The starting design is a helical minibinder of 72 residues that sits against a YdhG-like domain-containing protein from Bacteroidota.

Target sequence: MSKSTDSNSIAIDKYLESLPEQQRIALEKLRQTIKEIVPEAQEVISYQMPAYKYHGMLVGFAAFKNHCSFFPWNSKTVEQFKEELKDFSLSKGTIRFTPEKPIPEALLKKIIEARMNDNLSKSKNS

Starting binder sequence: DEEEEEIKKMDGLASKEELRKLLKDVSKDMQPAQAKKLRKMIKNAKTKRERYRLFKMIMAIARLISHASYNQ

Modelled complex:
């Protein structure tokens, strides 16, 4: 459709096309889920990986050899959802998942909304 | 500027040879296409500033792969 003028979205298309099929499908679904939750977010490339801006850096994702990662970019956010994420491998600011065990969409929505609220509150403090 | 000062400190450390060595280690956990793209970026870098930015990028990727903490 009409996002063809956005070089970052094209770069994300190319990133996803380069992946093994199972990771590509999983991350395409994640990309669509983010778009549905935050249609206002700007797609960008950060560290050669897909990312989203919404009043600052919001979330991102990537594929590695043996897993995918979802980046809420904030260790406080990962800790906040620790119980709901107990079946996933976690670190500060990173949630590991696989195509076979994706992060549930309802949980993604909660995490993304928390990050949206965090970004909005920081932008009002200046 | 902070970037310029960091670039001066990294002279020699951000050579193409050092970047290739760093990427070789980090690429063990990367998808091949992404490693290939970074190798191409190293090959095509023309300035010390470009090499410094690649160094920072590869280090950030390494931290994301190794579950190192990320500060905003």
């Amino acid at each position: 459709m009409s996002k063809s003028t956005d070089s970052n979205s094209i770069a994300i298309d190319k990133y996803l096309e380069s992946l093994p099929e199972q990771q590509r499908i999983a991350l395409e679904k994640l990309r669509q889920t983010i778009k549905e939750i935050v249609p206002e977010a700007q797609e960008v490339i950060s560290y050669q990986m897909p990312a989203y801006k919404y009043h600052g850096m919001l979330v991102g994702f990537a594929a590695f050899k043996n897993h995918c990662s979802f980046f809420p970019w904030n260790s406080k956010t990962v800790e906040q959802f620790k119980e709901e994420l107990k079946d996933f491998s976690l670190s500060k600011g990173t949630i590991r998942f696989t195509p076979e065990k994706p992060i549930p969409e309802a949980l993604l929505k909660k995490i993304i909304e928390a990050r949206m609220n965090d970004n909005l509150s920081k932008s009002k403090n200046s | 500027d902070e970037e310029e000062e960091e670039i001066k400190k990294m002279d020699g450390l951000a050579s193409k040879e050092e970047l290739r060595k760093l990427l070789k280690d980090v690429s063990k956990d990367m998808q091949p296409a992404q490693a290939k793209k970074l190798r191409k970026m190293i090959k095509n870098a023309k300035t010390k500033r470009e090499r410094y930015r690649l160094f920072k990028m590869i280090m950030a990727i390494a931290r994301l792969i190794s579950h190192a903490s990320y500060n905003q």

The binder's fourth helix lays Met57, Ala60, Ile61, Leu64 and Ile65 on a largely aromatic target surface made of Tyr47, Met49, Phe64, Phe71 and Trp73. Its third helix meets target Tyr15 and Ser18 through Gln34, and target Gln48 through Lys37 and Met41. In the preceding loop, binder Gln31 nestles against target Leu19, Pro20, Ala63 and Phe64, while the backbones of binder Lys28 and Asp29 hydrogen bond to target Lys65.

All structures and effects described here come from computation, not from experiment. Every mutation is in the binder, and each mutant is made from and compared with the parent, the best design up to that point.

## Mutant 1

Asp29Glu/Leu38Ala/Leu64Met is predicted to be neutral. Binder residue 29 bonds to target Lys65 through its backbone, which the swap preserves, and residue 38 only grazes target Gln48 in either form. Methionine, flexible and hydrophobic, covers the same target Met49, Phe71 and Trp73 as leucine. The starting design remains the parent.

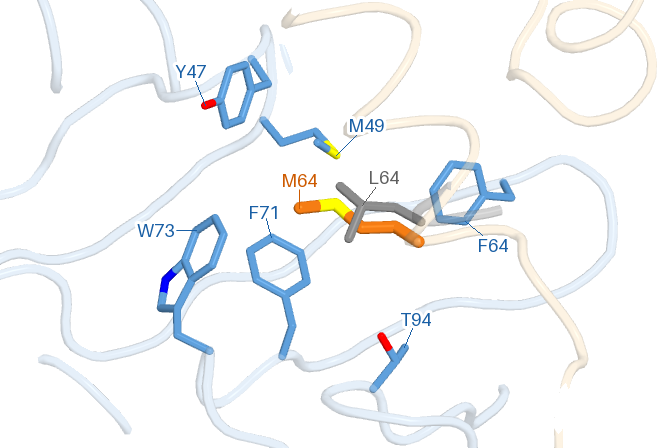
Leu64Met near target Met49, Phe71 and Trp73, with the old side chain gray, the new one orange and target residues blue. In every panel, a dashed line is a polar contact in that particular model; the description keeps to bonds found in a majority of the models.

## Mutant 2

Tyr70Glu is predicted to be deleterious and is dropped. Tyr70, in the binder's C-terminal tail, has no persistent contact with the target, yet with glutamate there the binder can no longer be placed reliably. No lost contact accounts for this, though a charge may be unwelcome at this spot.

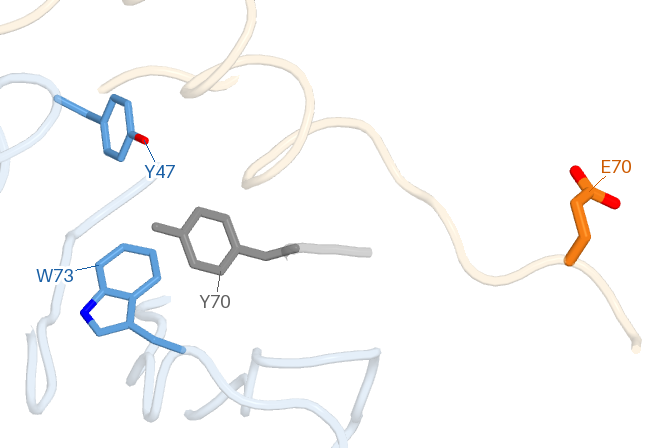
Tyr70Glu, with the mutant laid onto the parent's pose near target Tyr47 and Trp73.

## Mutant 3

With Ala60Met, predicted affinity increases. Both residues rest on target Tyr47 from the fourth helix, but alanine offers only a methyl group. Methionine's long, polarizable side chain probably covers more of the aromatic ring. This mutant becomes the parent.

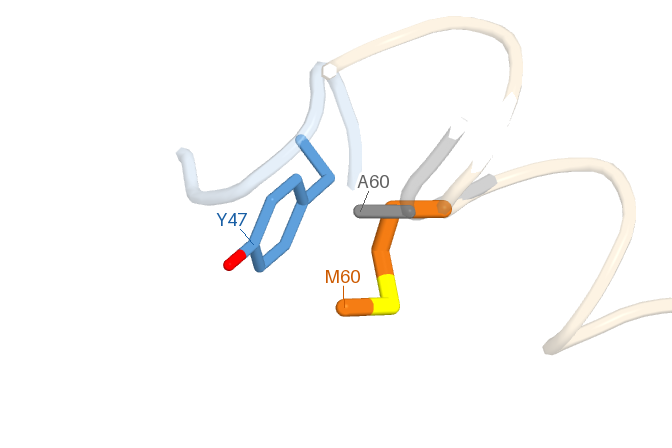
Ala60Met beside target Tyr47.

## Mutant 4

Asp29Gly/Leu64Ile/His67Gly is a poorer predicted binder. Gly29 keeps the backbone bond to target Lys65, and Ile64 trades target Trp73 for Phe64 while retaining Met49 and Phe71. In the tail, binder His67 both packs against and hydrogen bonds to target Arg96, which glycine merely brushes. That loss is a plausible cause, but it is not isolated here. The parent stands.

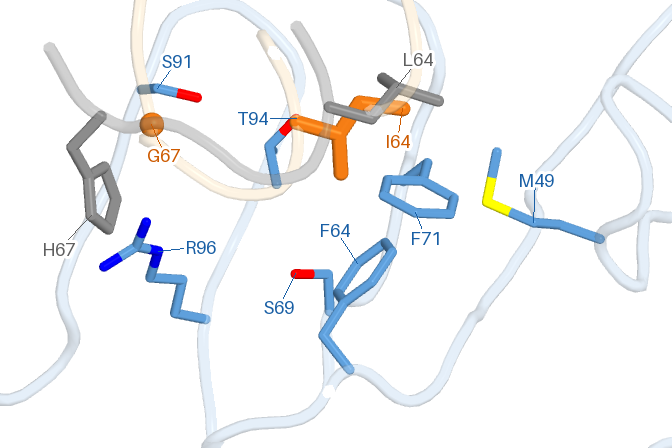
Leu64Ile and His67Gly with target Met49, Phe64, Phe71 and Arg96.

## Mutant 5

Met57Ser/Leu64Ile/Ile65Leu is predicted to boost binding. Along the fourth helix, the small Ser57 stays on target Tyr47 but lets go of Gln48. Ile64 exchanges target Trp73 for Phe64 and Thr94, keeping Met49 and Phe71. Leu65 still lies on target Phe64 and restores a backbone hydrogen bond to Arg96 that the parent had lost.

Elsewhere, binder Lys56 reaches target Tyr47 and binder Met60 reaches Trp73, while binder Lys37 gives up its bond to Gln48. The helix seems to settle better on the aromatic surface, although no one mutation can be credited. All three are carried forward.

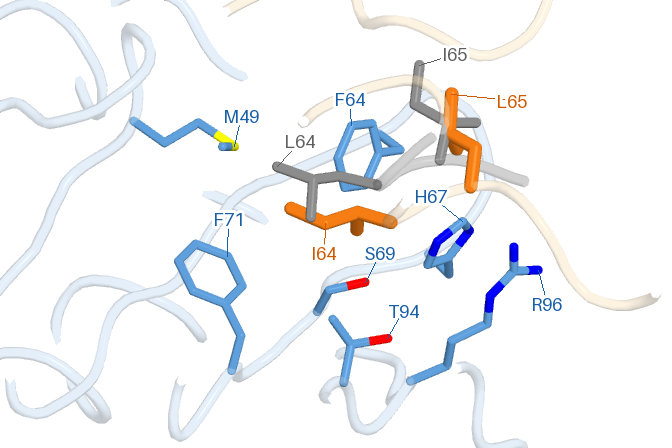
Leu64Ile and Ile65Leu against target Met49, Phe64, Phe71, Thr94 and Arg96.

## Mutant 6

For Lys37Gln/Arg63Asp/Leu65Tyr, predicted affinity decreases sharply, and no dependable binding pose emerges. In the parent, binder Lys37 and Arg63 only skim target Gln48 and Lys92, respectively, whereas Leu65 sits on target Phe64 and bonds to Arg96. A bulky tyrosine may not fit there, though the charge changes could also contribute. The mutant is discarded.

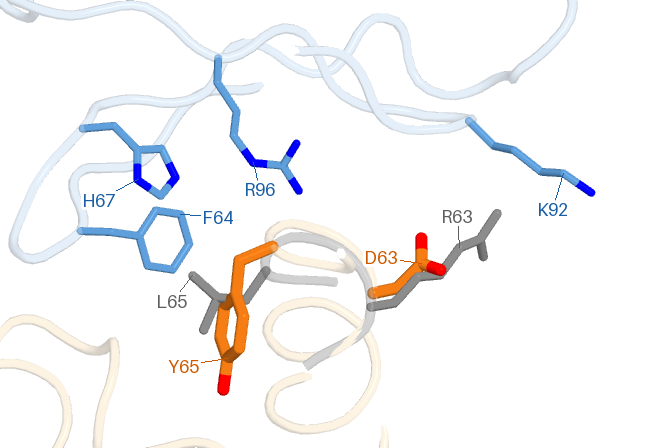
Leu65Tyr and Arg63Asp near target Phe64, Lys92 and Arg96.

## Mutant 7

Asn71Asp leaves predicted affinity essentially unchanged. Asn71 in the binder's tail has no lasting partner, while aspartate hydrogen bonds to the side chain and backbone of target Ser75. A carboxylate is a good acceptor, but the gain may be offset by the cost of ordering a loose tail. The parent keeps Asn71.

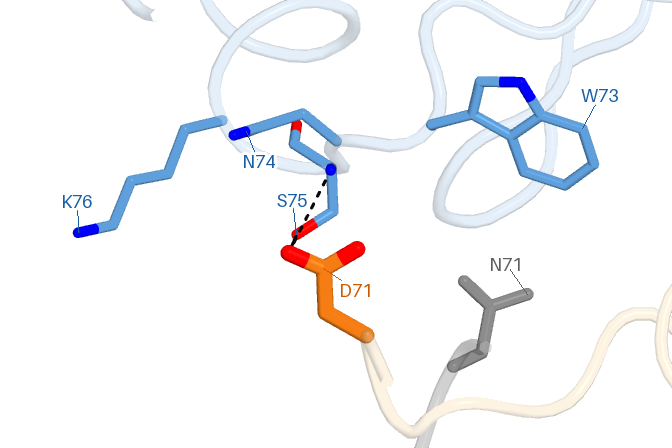
Asn71Asp near target Asn74 and Ser75, with the old binder laid onto the new pose.

## Mutant 8

On its own, Asp29Gly is predicted to be neutral. The backbone-to-backbone bond with target Lys65 needs no side chain and survives, though binder Ile64 slips away from target Thr94. This suggests that Asp29Gly was not the main problem in mutant 4, albeit in a different parent. Asp29 is retained.

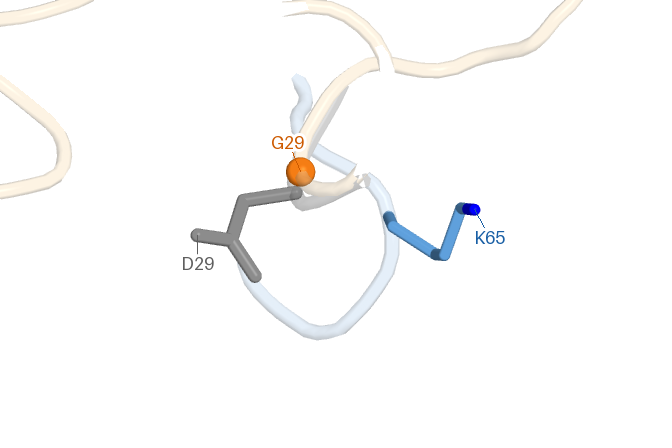
Asp29Gly next to target Lys65.

## Mutant 9

Lys28Arg/Ile61Met/Tyr70Ile makes little difference to predicted binding. Arg28 preserves both the positive charge and the backbone bond to target Lys65. Met61, like the isoleucine in this parent, only grazes target Tyr47, Met49 and Phe64, adding a light touch on Gln48. Ile70 just reaches target Leu90. No firm contact is made or broken, and the parent stays.

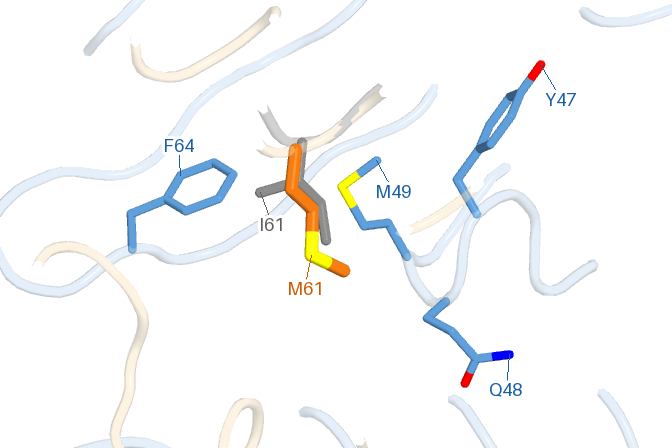
Ile61Met near target Tyr47, Gln48, Met49 and Phe64.

## Mutant 10

His67Gly/Tyr70Thr/Asn71Asp is predicted to be beneficial. In this parent, binder His67 only brushes target Leu90, so glycine sacrifices little. Where Tyr70 had no stable partner, Thr70 packs against target Trp73 and hydrogen bonds to the backbone of Lys92 and Gly93. Asp71 lies against target Asn74 and Ser75, bonding to the serine's side chain and backbone. Binder Ser69 also settles on target Lys92, while Ile64 leaves Thr94.

The tail is now docked. Since Asn71Asp alone was neutral, the gain probably requires Gly67, Thr70 or both: glycine may let the chain turn, and threonine offers a methyl for packing and a hydroxyl for bonding. This mutant becomes the parent.

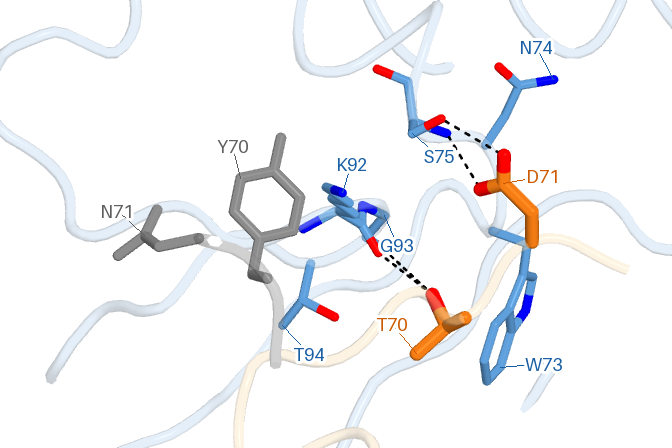
Tyr70Thr and Asn71Asp with target Trp73, Asn74, Ser75, Lys92 and Gly93, the old binder laid onto the new pose.

## Mutant 11

Gln31Ala has a roughly neutral predicted effect. The binder's glutamine packs on target Leu19, Pro20, Ala63 and Phe64 and hydrogen bonds to Gln23 and the Phe64 backbone. Alanine keeps only the packing on Phe64. Binder Lys28 also loses its bond to target Lys65, while Ala33 gains contact with target Ser18. The contacts do not explain why so much is lost so cheaply. Gln31 stays.

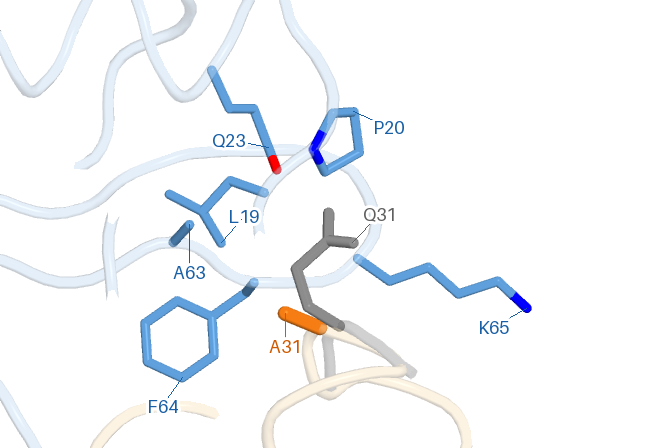
Gln31Ala among target Leu19, Pro20, Gln23, Ala63 and Phe64.

## Mutant 12

Gln34Thr/Met60Ile/Ala68Phe is a much poorer predicted binder and is set aside. The shorter Thr34 loses glutamine's bond to target Ser18 and most of its contact with Tyr15. Ile60 still meets target Tyr47, and Phe68, like alanine, hardly reaches target Lys92. Binder Ile61 gains packing on target Met49, but Thr70 loses its bond to target Gly93. The lost bonds and the stiffer, branched side chain at 60 are all possible causes.

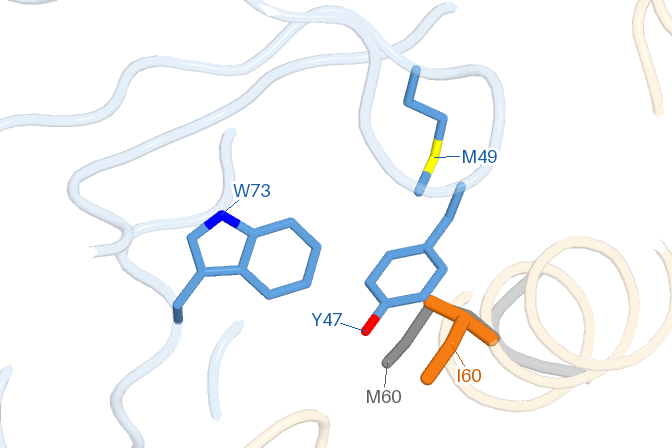
Met60Ile near target Tyr47, Met49 and Trp73.

## Mutant 13

Lys28Glu/Met30Tyr/Met60Val is predicted to diminish binding greatly. Glu28 retains the backbone bond to target Lys65. Tyr30 packs on target Phe64, where methionine only skimmed Lys65, and Val60 touches target Trp73 as well as Tyr47. These contacts give no reason for the decline. As in mutant 12, a beta-branched residue, less suited to a helix, replaces Met60, but it is not tested alone. The parent is kept.

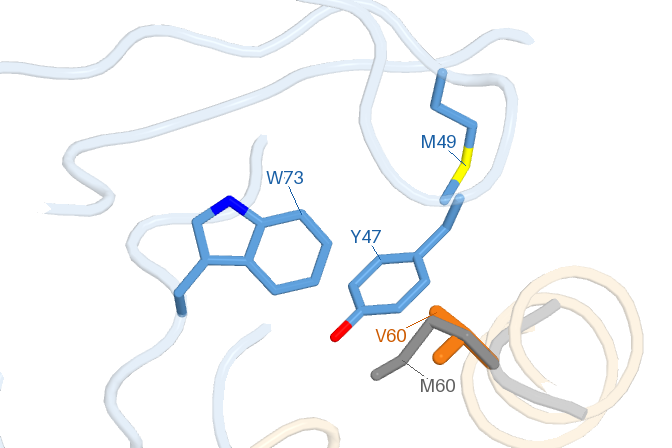
Met60Val near target Tyr47, Met49 and Trp73.

## Mutant 14

With Gly67Ala, predicted affinity decreases. Neither residue does more than graze the target around Ser91, and the damage appears farther along the tail. Binder Ser69 leaves target Lys92, and Thr70 loses both its packing on target Trp73 and its backbone-to-backbone bond with Lys92. The docked tail probably needs the backbone freedom or small size of glycine, which is retained.

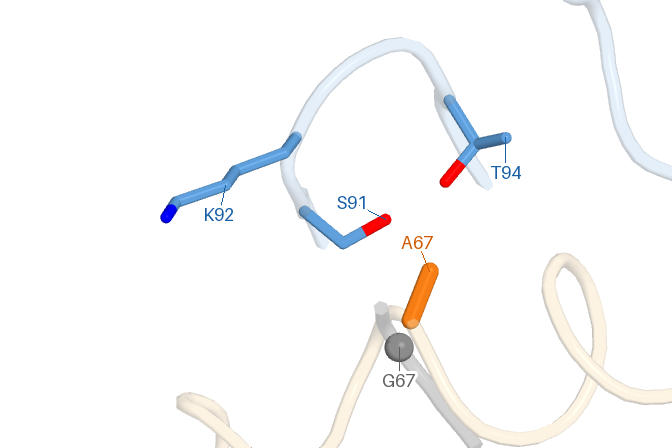
Gly67Ala beside target Ser91, Lys92 and Thr94.

## Mutant 15

Ser57Asp/Met60Glu/Asp71Asn is predicted to be deleterious. Asp57 keeps target Tyr47 and adds packing and a hydrogen bond with Gln48, while Glu60 puts a charge where methionine lay on Tyr47. Asn71 loses aspartate's hold on target Asn74 and Ser75. Binder Ser69, Thr70 and Gln31 also part from target Lys92, Trp73 and Leu19, respectively. The loosened tail and the charge at 60 may outweigh the new bond, and the parent stands.

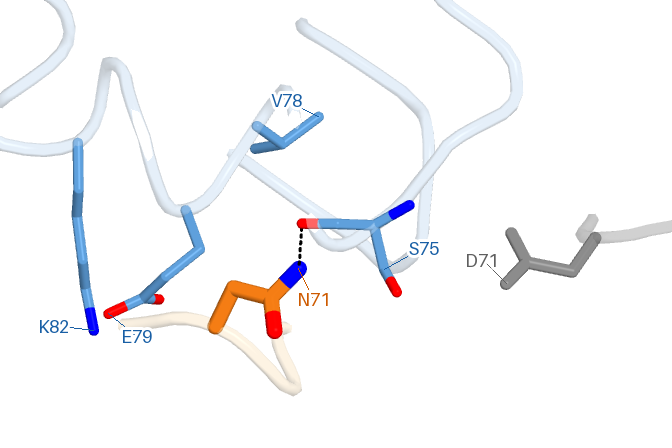
Asp71Asn near target Ser75, with the old binder laid onto the new pose.

## Mutant 16

Predicted affinity falls steeply for Ala33Asp/Met60Arg/Ile61Val, whose position on the target becomes uncertain. In the parent, binder Ala33 lightly touches target Ser18, and Ile61 does the same to target Tyr47 and Phe64. Only Met60 is firmly engaged, so the charged arginine beside target Tyr47 is a suspect, though an unproven one. None of these mutations is kept.

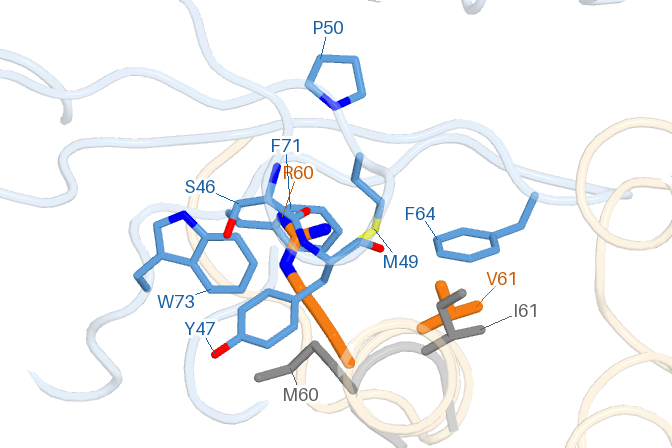
Met60Arg and Ile61Val, with the mutant laid onto the parent's pose near target Tyr47, Met49 and Phe64.

## Mutant 17

Met60Gly/Ile64Val/Leu65Tyr is a far poorer predicted binder, with no reliable pose, and is rejected. All three sites belong to the hydrophobic face of the fourth helix. Glycine removes the side chain that covers target Tyr47, valine shortens the one on target Met49, Phe64 and Phe71, and tyrosine adds bulk beside Phe64. Together they probably spoil the fit.

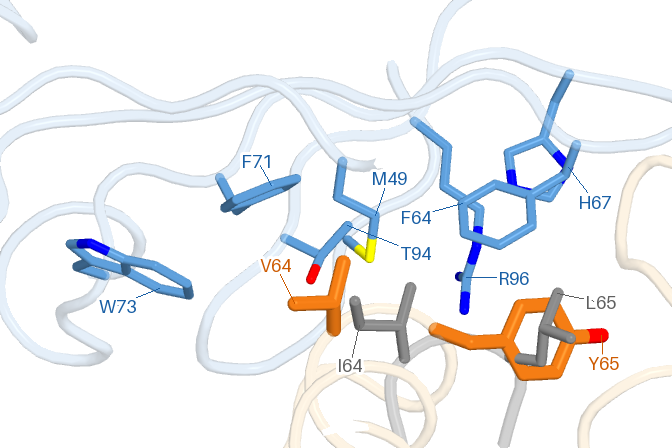
Ile64Val and Leu65Tyr near target Met49, Phe64, Phe71 and Arg96.

## Mutant 18

Leu38Phe is predicted to be neutral. The larger ring on the third helix packs against target Gln48, which leucine scarcely reaches. Nonpolar bulk probably earns little against this polar side chain, consistent with the tolerance of alanine here in mutant 1. Leu38 remains.

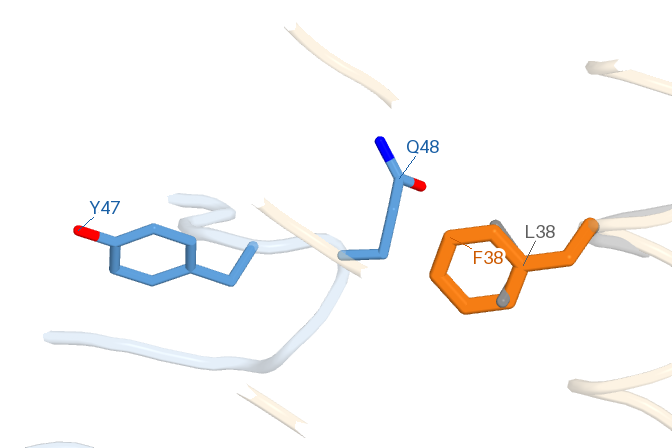
Leu38Phe beside target Tyr47 and Gln48.

## Mutant 19

Gln31Arg/Ile61Gln/Gln72His is predicted to be strongly deleterious, and the modelled pose becomes unreliable. Gln31 occupies a niche among target Leu19, Pro20, Gln23 and Phe64 that accepts alanine but may not accommodate a long, charged arginine. Gln61 brings a polar group near target Tyr47 and Phe64, while the original Gln72 only skims target Tyr47, Met57 and Trp73. The blame cannot be apportioned, and the parent is unchanged.

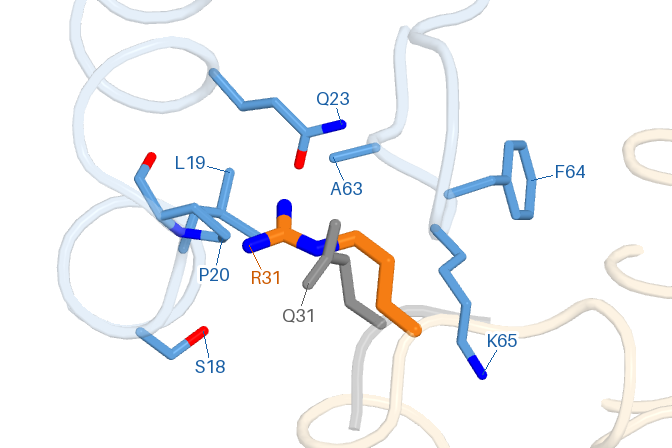
Gln31Arg, with the mutant laid onto the parent's pose near target Leu19, Pro20, Gln23 and Phe64.

## What the target favors

The best design is mutant 10, which carries Met57Ser/Ala60Met/Leu64Ile/Ile65Leu/His67Gly/Tyr70Thr/Asn71Asp. It is a far better predicted binder than the starting design, and its interface is modelled with confidence.

Final binder sequence: DEEEEEIKKMDGLASKEELRKLLKDVSKDMQPAQAKKLRKMIKNAKTKRERYRLFKSIMMIARILSGASTDQ

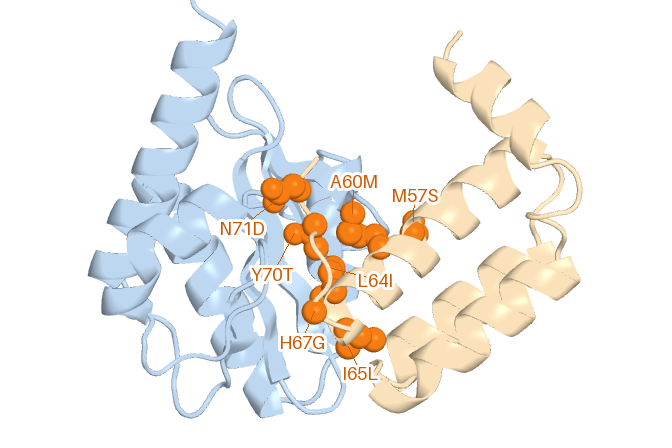
The final complex, with the target pale blue, the binder pale orange and side chains that differ from the start as orange spheres.

The predictions favor a hydrophobic helix face on target Tyr47, Met49, Phe64 and Phe71. Methionine at binder position 60 is the only improvement shown by a single mutation, and medium-sized aliphatic residues suit 64 and 65, accompanied by serine at 57. They also favor a docked tail: glycine at 67, threonine at 70 to meet target Trp73 and the Lys92–Gly93 backbone, and aspartate at 71 to accept hydrogen bonds from target Ser75.

At the other end of the interface, binder Gln34 holds target Tyr15 and Ser18, and glutamine or alanine serves at 31. Positions 29 and 38 tolerate varied side chains, and an added contact does not by itself raise predicted affinity.

The clearest changes to avoid are alanine at 67 in the docked tail and glutamate at 70, each predicted to be deleterious alone. Glycine, charged or beta-branched residues at 60, tyrosine at 65 and arginine at 31 also look unfavorable, although these appear only in combination with other mutations.